Mutating a minibinder against a GNAT acetyltransferase

The target is a GNAT superfamily N-acetyltransferase from Propionibacteriales: MTSPSKSLSAAIRVAKPADIPPLSELNAGLFAEDAGTRDPFVAAEWPGRDTYVAELVADGRRNVAFVADVDGAAVGYLVGRLQDAGDFRPVVTAVLESMYVRPDRRDAGVGTALVHTFLAWANESGAGRVSVNAYCANTGAIRFYERFGLRSKTVTLDMAM

The starting binder has 63 residues: FSEEMQELLEKYPEKMLEAEREYDEAAKGEDFTEEDEEYFDQIFEKMNKEFMKEVKQYSKEQQ

Co-folded model of the target and the binder:
Amino acid sequence: MTSPSKSLSAAIRVAKPADIPPLSELNAGLFAEDAGTRDPFVAAEWPGRDTYVAELVADGRRNVAFVADVDGAAVGYLVGRLQDAGDFRPVVTAVLESMYVRPDRRDAGVGTALVHTFLAWANESGAGRVSVNAYCANTGAIRFYERFGLRSKTVTLDMAM
Amino acid sequence: FSEEMQELLEKYPEKMLEAEREYDEAAKGEDFTEEDEEYFDQIFEKMNKEFMKEVKQYSKEQQ
Repeated sequence: MTSPSKSLSAAIRVAKPADIPPLSELNAGLFAEDAGTRDPFVAAEWPGRDTYVAELVADGRRNVAFVADVDGAAVGYLVGRLQDAGDFRPVVTAVLESMYVRPDRRDAGVGTALVHTFLAWANESGAGRVSVNAYCANTGAIRFYERFGLRSKTVTLDMAM
Repeated sequence: FSEEMQELLEKYPEKMLEAEREYDEAAKGEDFTEEDEEYFDQIFEKMNKEFMKEVKQYSKEQQ
């Protein structure tokens, strides 16, 4: 490779077994941000995270996990999932299940690179539709996704019993 | 992914990041208008359309 590029500091790649520990840490960061402020029903710490992450890495058929790598360190990730076509929605949907970028690496294009990679994966997987859920309060995430052409379609309403 | 797809996945995040930086800088100004917002939205839409067009073209060449 010629001189290192300064255009994008992260390399996006498919997760490997060696990525399981850093992916678990990134996933823990996502849940920590969501749990106390965005969804009171989500646990910030939950058993089985390491097993869940390992299964994502091992199962490439229905899921994909992308890692954003900067100098050998995982600074972000994205999990995608295929949702089969059904009777009333006859199109394969690629769902952006989760994405997290370390706070100190945001605004450097990592999230954009992850999403572009996800969109390419969605197309290669035969998806005719892409979707993501975002908390209504997370206006930054919603604005970010809208830059890729995603638009709000539905809203989830809930209440405590 | 092929080498061509990898080049796309390196090129487009950089293009979008540059546009995002221009938007952020312009939005700091007191006179940033709704028309300025729409101008940047059109820039992002154009980049997304170009990106997906190239991705789909690569996918057709693989079939």

Two binder helices lie against the target helix running through T112, H116 and A120. They also reach the target loop just before it, at A108 and G109, and a neighbouring helix carrying R147 and F148. All structures and outcomes here come from computational prediction, with no binding measured.

Trial 1. N48S shortens a residue in the binder's second helix that rests on target F148 and hydrogen-bonds to its backbone. Under this variant, the predicted interaction is unaffected, and the starting design stays. Serine keeps both contacts, so a smaller polar group seems able to do the same job.

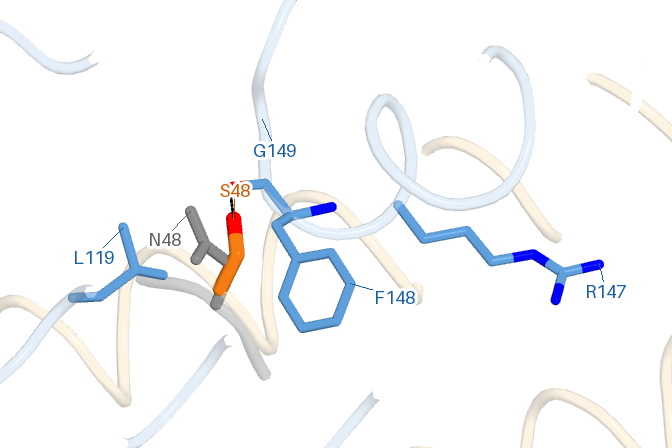
N48S beside target R147 and F148, with the old side chain gray, the new one orange and target residues blue. Here and below, any dashes link polar atoms that lie close in one sampled model; some don't hold up in repeat predictions, and the text doesn't count them.

Trial 2. E20D trims a first-helix glutamate that lies against target R147 and forms a salt bridge with it. The variant is predicted to bind as well as the starting design and is not kept. Aspartate still reaches the arginine, which probably explains the tie.

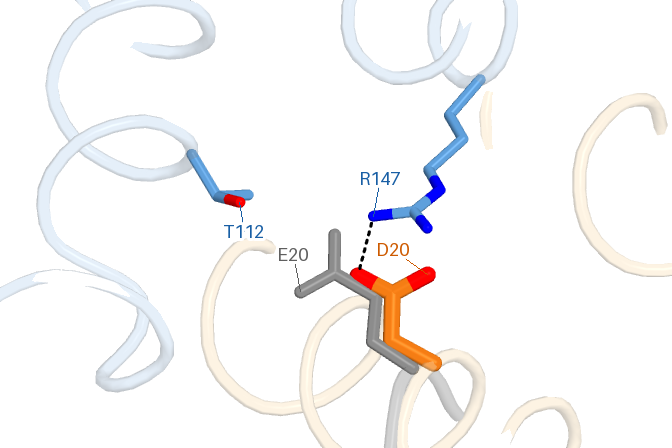
E20D with target T112 and R147.

Trial 3. L17T replaces a leucine lying on target A108 and G109, while E20S removes the acid paired with target R147. The change increases predicted affinity, and this becomes the best design so far. Threonine touches only G109, and serine hardly reaches R147. Small polar residues may suit this edge of the site, but the lost contacts do not explain the gain, and neither mutation can be credited alone.

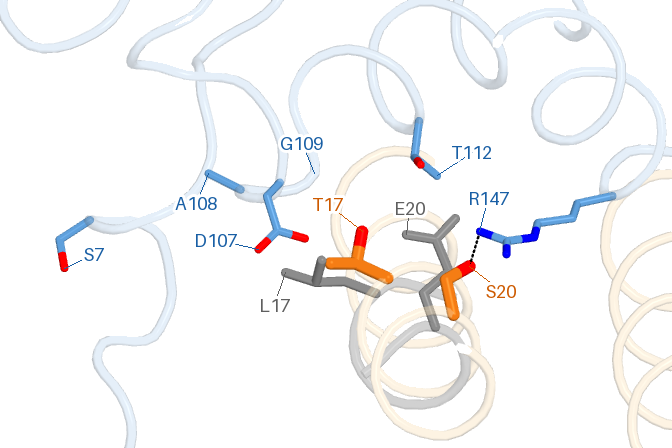
L17T and E20S with target A108, G109 and R147.

Trial 4. L9I alters a leucine that sits on target H116, T117 and A120, and Y12H replaces a tyrosine that grazes H116. Interaction is predicted to be disfavoured, so both are dropped. The new histidine remains marginal, while the isoleucine and binder M16 both lose target H116. Thinner packing around that ring may be the cost, though either mutation could be responsible.

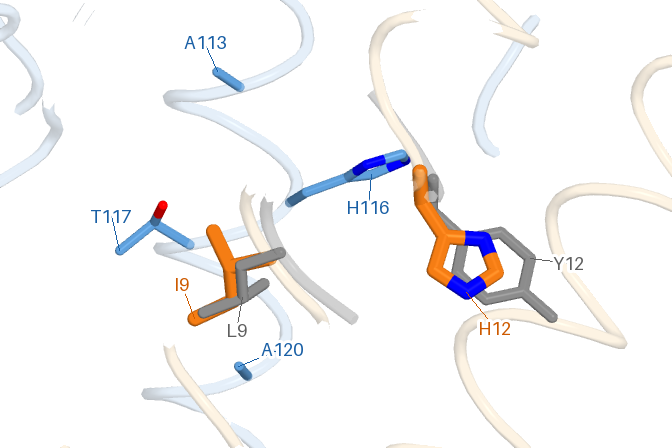
L9I and Y12H with target H116, T117 and A120.

Trial 5. P13Y replaces a proline nestled against target T112, A113 and H116, and K56R changes a lysine at the fringe of target N123. The variant is predicted to be a far worse binder than the best design so far and is discarded. No reliable binding arrangement emerges, so there are no new contacts to read. A tyrosine may be too bulky so close to the target helix, but K56R is not excluded.

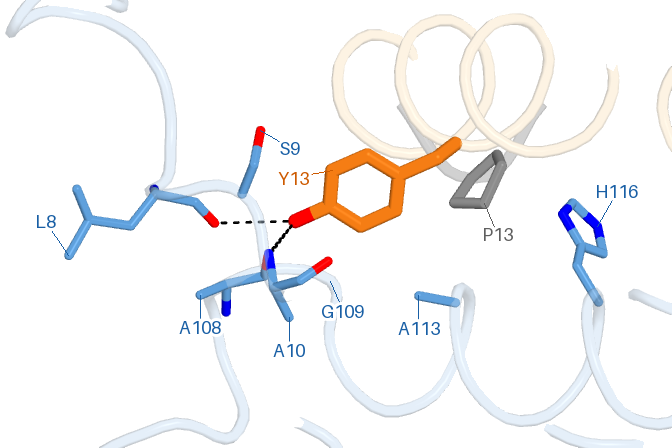
P13Y with target G109, A113 and H116.

Trial 6. P13T changes that same proline on target T112, A113 and H116, this time alone. Predicted affinity rises greatly, and the mutation is carried forward. Threonine keeps the packing on T112 and A113 and hydrogen-bonds to H116, while binder M5 takes over target A120 from binder L9. The likely advantage is a side chain that stays compact yet offers the histidine a polar partner. Removing proline also frees a backbone NH and may relax the helix.

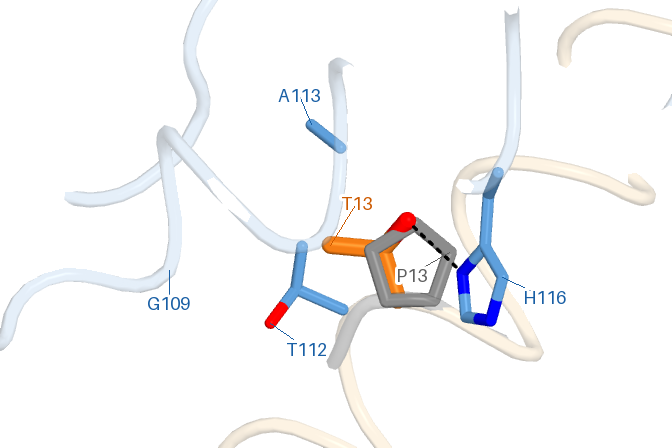
P13T with target T112, A113 and H116.

Trial 7. R21Q replaces a first-helix arginine with no lasting target contact. The modelled interaction is essentially unaffected, so arginine stays. Glutamine hydrogen-bonds to the backbone of target D107, but binder D24 now sits near that same acid. The bond and the repulsion may offset each other.

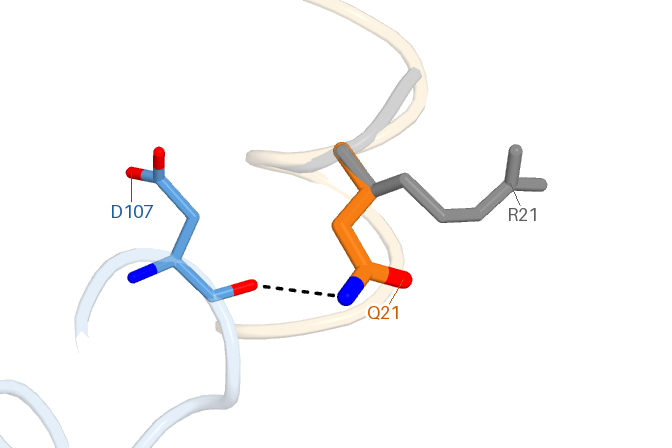
R21Q with target D107.

Trial 8. E38A removes a second-helix glutamate that has no regular partner on the target. The variant is expected to bind as well as the best design so far and is left behind. Alanine makes no contact either, consistent with a position outside the interface.

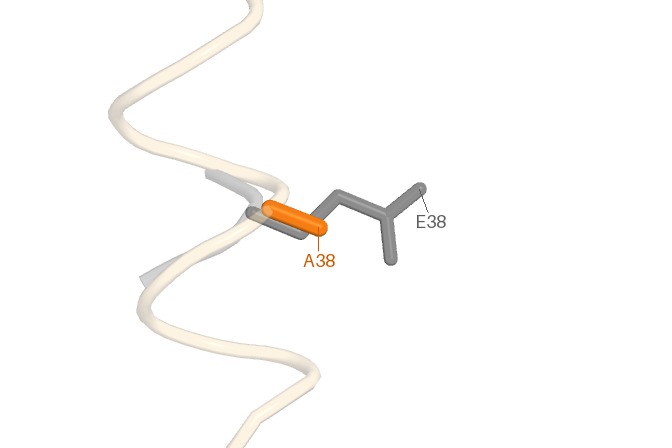
E38A, with no target residue near enough to draw.

Trial 9. N48S returns, together with S59N. Binder N48 now hydrogen-bonds to the backbones of target R147 and F148, and binder S59 to target N123. The pair does not appreciably alter predicted affinity and is not kept. Serine 48 still rests on F148 but loses the backbone bonds. Asparagine 59 keeps its bond and adds contact with target E124, and binder S20 bonds to target R147, so gains and losses may balance.

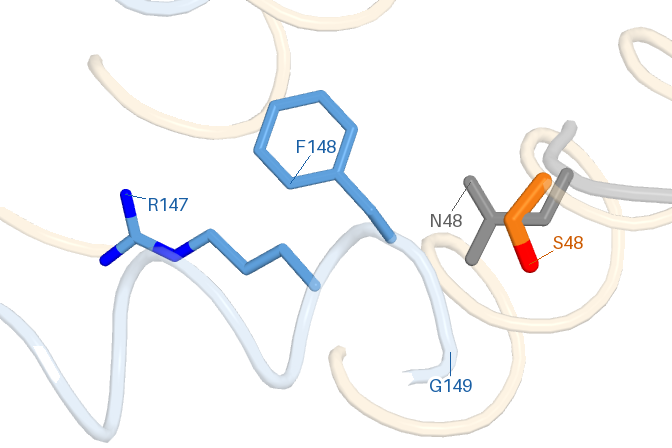
N48S with target R147, F148 and G149.

Trial 10. F44W and F51Y enlarge two second-helix phenylalanines, the first lying on target R147 and the second on target H116 and L119. Interaction is predicted to be strongly disfavoured, and both are rejected. The new rings keep those partners, and the tyrosine even bonds to the H116 backbone. However, binder M5 loses target A120 and binder L9 loses target T117. Extra bulk or a partly buried hydroxyl may unseat the first helix, although the two mutations cannot be separated.

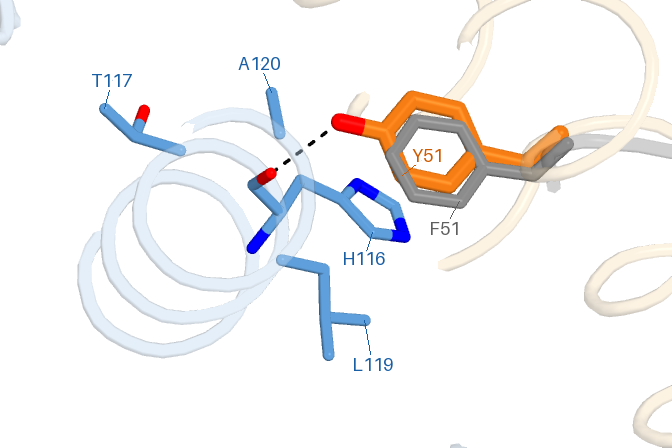
F51Y with target H116, T117, L119 and A120.

Trial 11. F1I replaces the terminal phenylalanine spread over target T117, A120, W121 and E124. T13Q lengthens the threonine that sits on target T112 and A113 and bonds to H116. The variant is predicted to bind far worse than the best design so far and is dropped. Isoleucine only brushes the target. Glutamine keeps A113 but bonds to the backbone of target G109, giving up T112 and H116, and binder M16 loses H116 too. Weakening the hold on that histidine is a plausible cause, though both positions lose contacts.

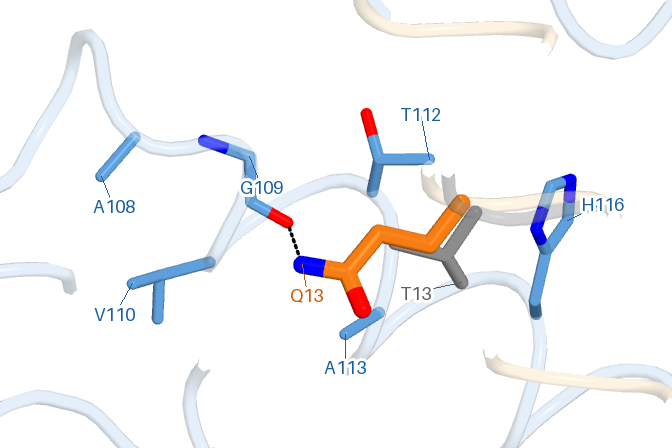
T13Q with target G109, T112, A113 and H116.

Trial 12. F1M changes the same phenylalanine on target T117, A120, W121 and E124, and Q42K changes a glutamine with no persistent target contact. Predicted affinity increases, making this the best design so far. Methionine only skims target I12 and T117, and lysine finds no partner, so contacts do not explain the gain or say which mutation provides it. The phenylalanine's packing appears dispensable, which points toward T13Q as the problem in trial 11.

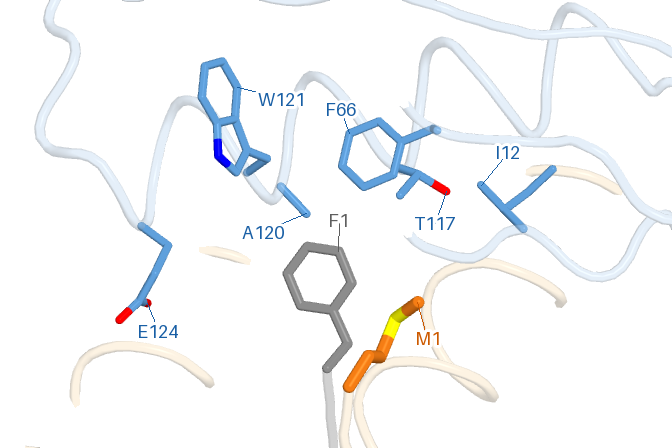
F1M with target I12, T117, A120 and W121.

Trial 13. A27E adds an acid at a first-helix position with no steady contact, and N48S again replaces the asparagine bonded to the backbones of target R147 and F148. The predicted interaction is unaffected, and neither is retained. Glutamate forms a salt bridge with target R143, and binder S20 bonds to target R147, perhaps making up for the backbone bonds that serine 48 loses.

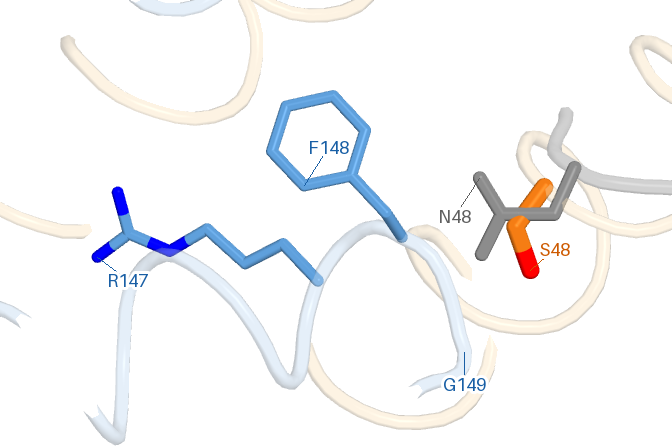
N48S beside target R147 and F148.

Trial 14. L9I is now tried alone, on a leucine contacting target H116 and T117. The variant is modelled as binding about as well as the best design so far, and leucine stays. Isoleucine keeps both contacts here. That casts suspicion on Y12H in trial 4, though the binder has changed since then.

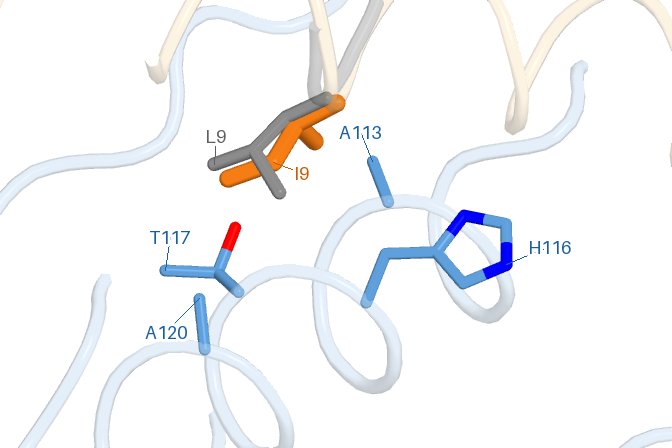
L9I with target H116, T117 and A120.

Trial 15. V55T puts a hydroxyl in place of one methyl on a second-helix valine resting against target A120 and N123. The change decreases predicted affinity and is not kept. Threonine loses A120 and scarcely meets N123. Binder M5 also loses A120, while binder K56 picks up N123. Because valine and threonine are similar in shape, polarity is the likely cause, since the target's alanine methyl offers a hydroxyl no partner.

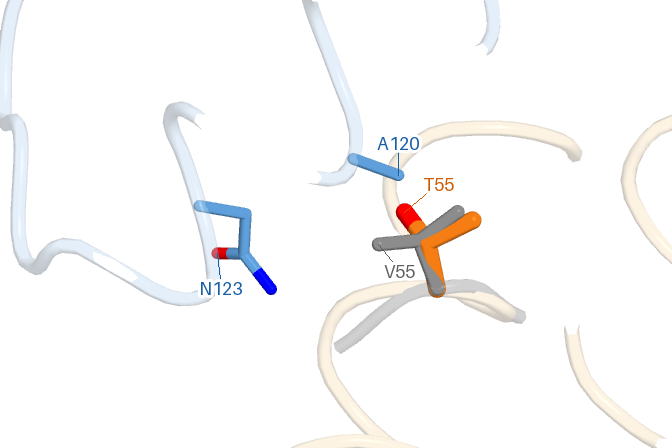
V55T with target A120 and N123.

Trial 16. A27E, alone this time, replaces an alanine that stays clear of the target. Interaction is predicted to be unaffected, so alanine remains. Glutamate only grazes target R143, and binder Y23 settles against target R147. The salt bridge of trial 13 therefore looks too changeable to rely on.

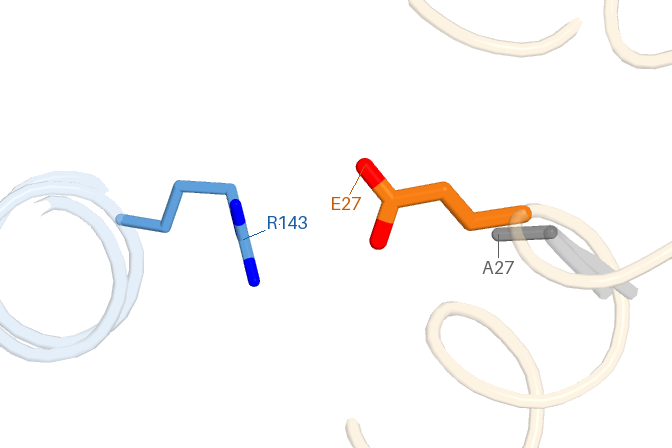
A27E with target R143.

Trial 17. R21Q is paired with Y39E. Binder R21 by now hydrogen-bonds to the backbone of target D107, while binder Y39 has no stable target contact. The variant is expected to bind as well as the best design so far and is not adopted. Glutamine makes the same backbone bond and glutamate finds no partner, so the interface probably changes little.

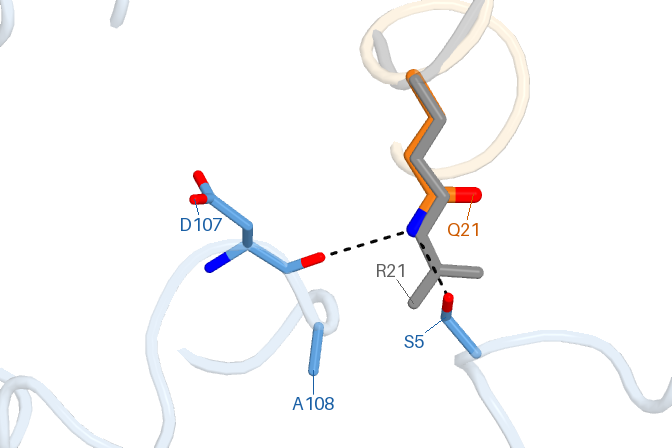
R21Q with target D107 and A108.

Trial 18. E45D shortens a second-helix glutamate with no consistent target contact. The change leaves predicted affinity about the same and is not kept. Aspartate gains a salt bridge with target R151, but an exposed ion pair competes with water and may add little.

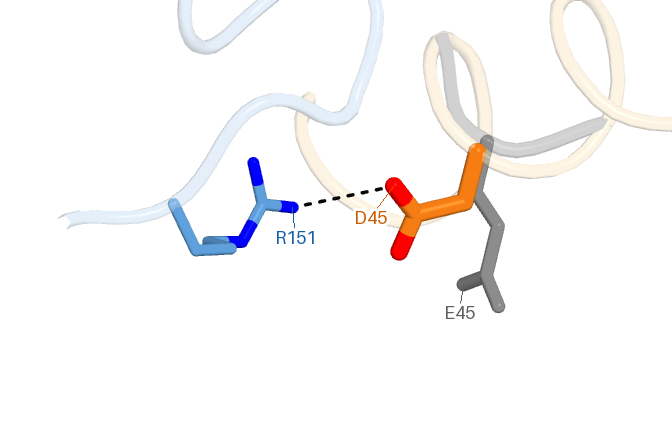
E45D with target R151.

The best design overall comes from trial 12 and carries F1M, P13T, L17T, E20S and Q42K. Its interface is confidently modelled, and it is predicted to bind far better than the start.

Its sequence is: MSEEMQELLEKYTEKMTEASREYDEAAKGEDFTEEDEEYFDKIFEKMNKEFMKEVKQYSKEQQ

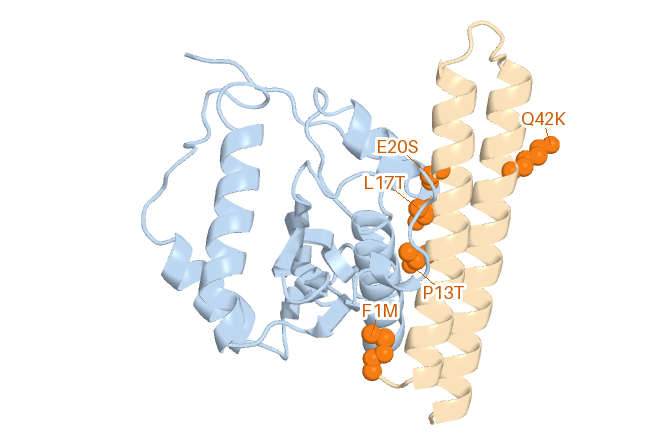
The final complex, with the target pale blue, the binder pale orange and side chains that differ from the start as orange spheres.

For this target, the predictions favour a compact hydrogen-bonding residue at binder position 13, where threonine packs on target T112 and A113 and bonds to H116. Around it they favour nonpolar packing from binder M5, L9, M16, F51 and V55 along the target helix from T112 to N123. Position 9 accepts isoleucine in the final design, whereas position 55 prefers valine to its polar counterpart. Binder F44 lies on target R147, and a small polar residue at 48, asparagine or serine, meets target F148. At the edges, binder T17 and S20 are favoured as a pair, and R21 and S59 supply hydrogen bonds.

The predictions argue against polarity at 55. They also caution against large side chains at 13 and bigger rings at 44 and 51, although those were tried only in pairs of mutations. Added salt bridges at the rim bring no clear predicted gain, so the priority is a close fit around target H116 and A120.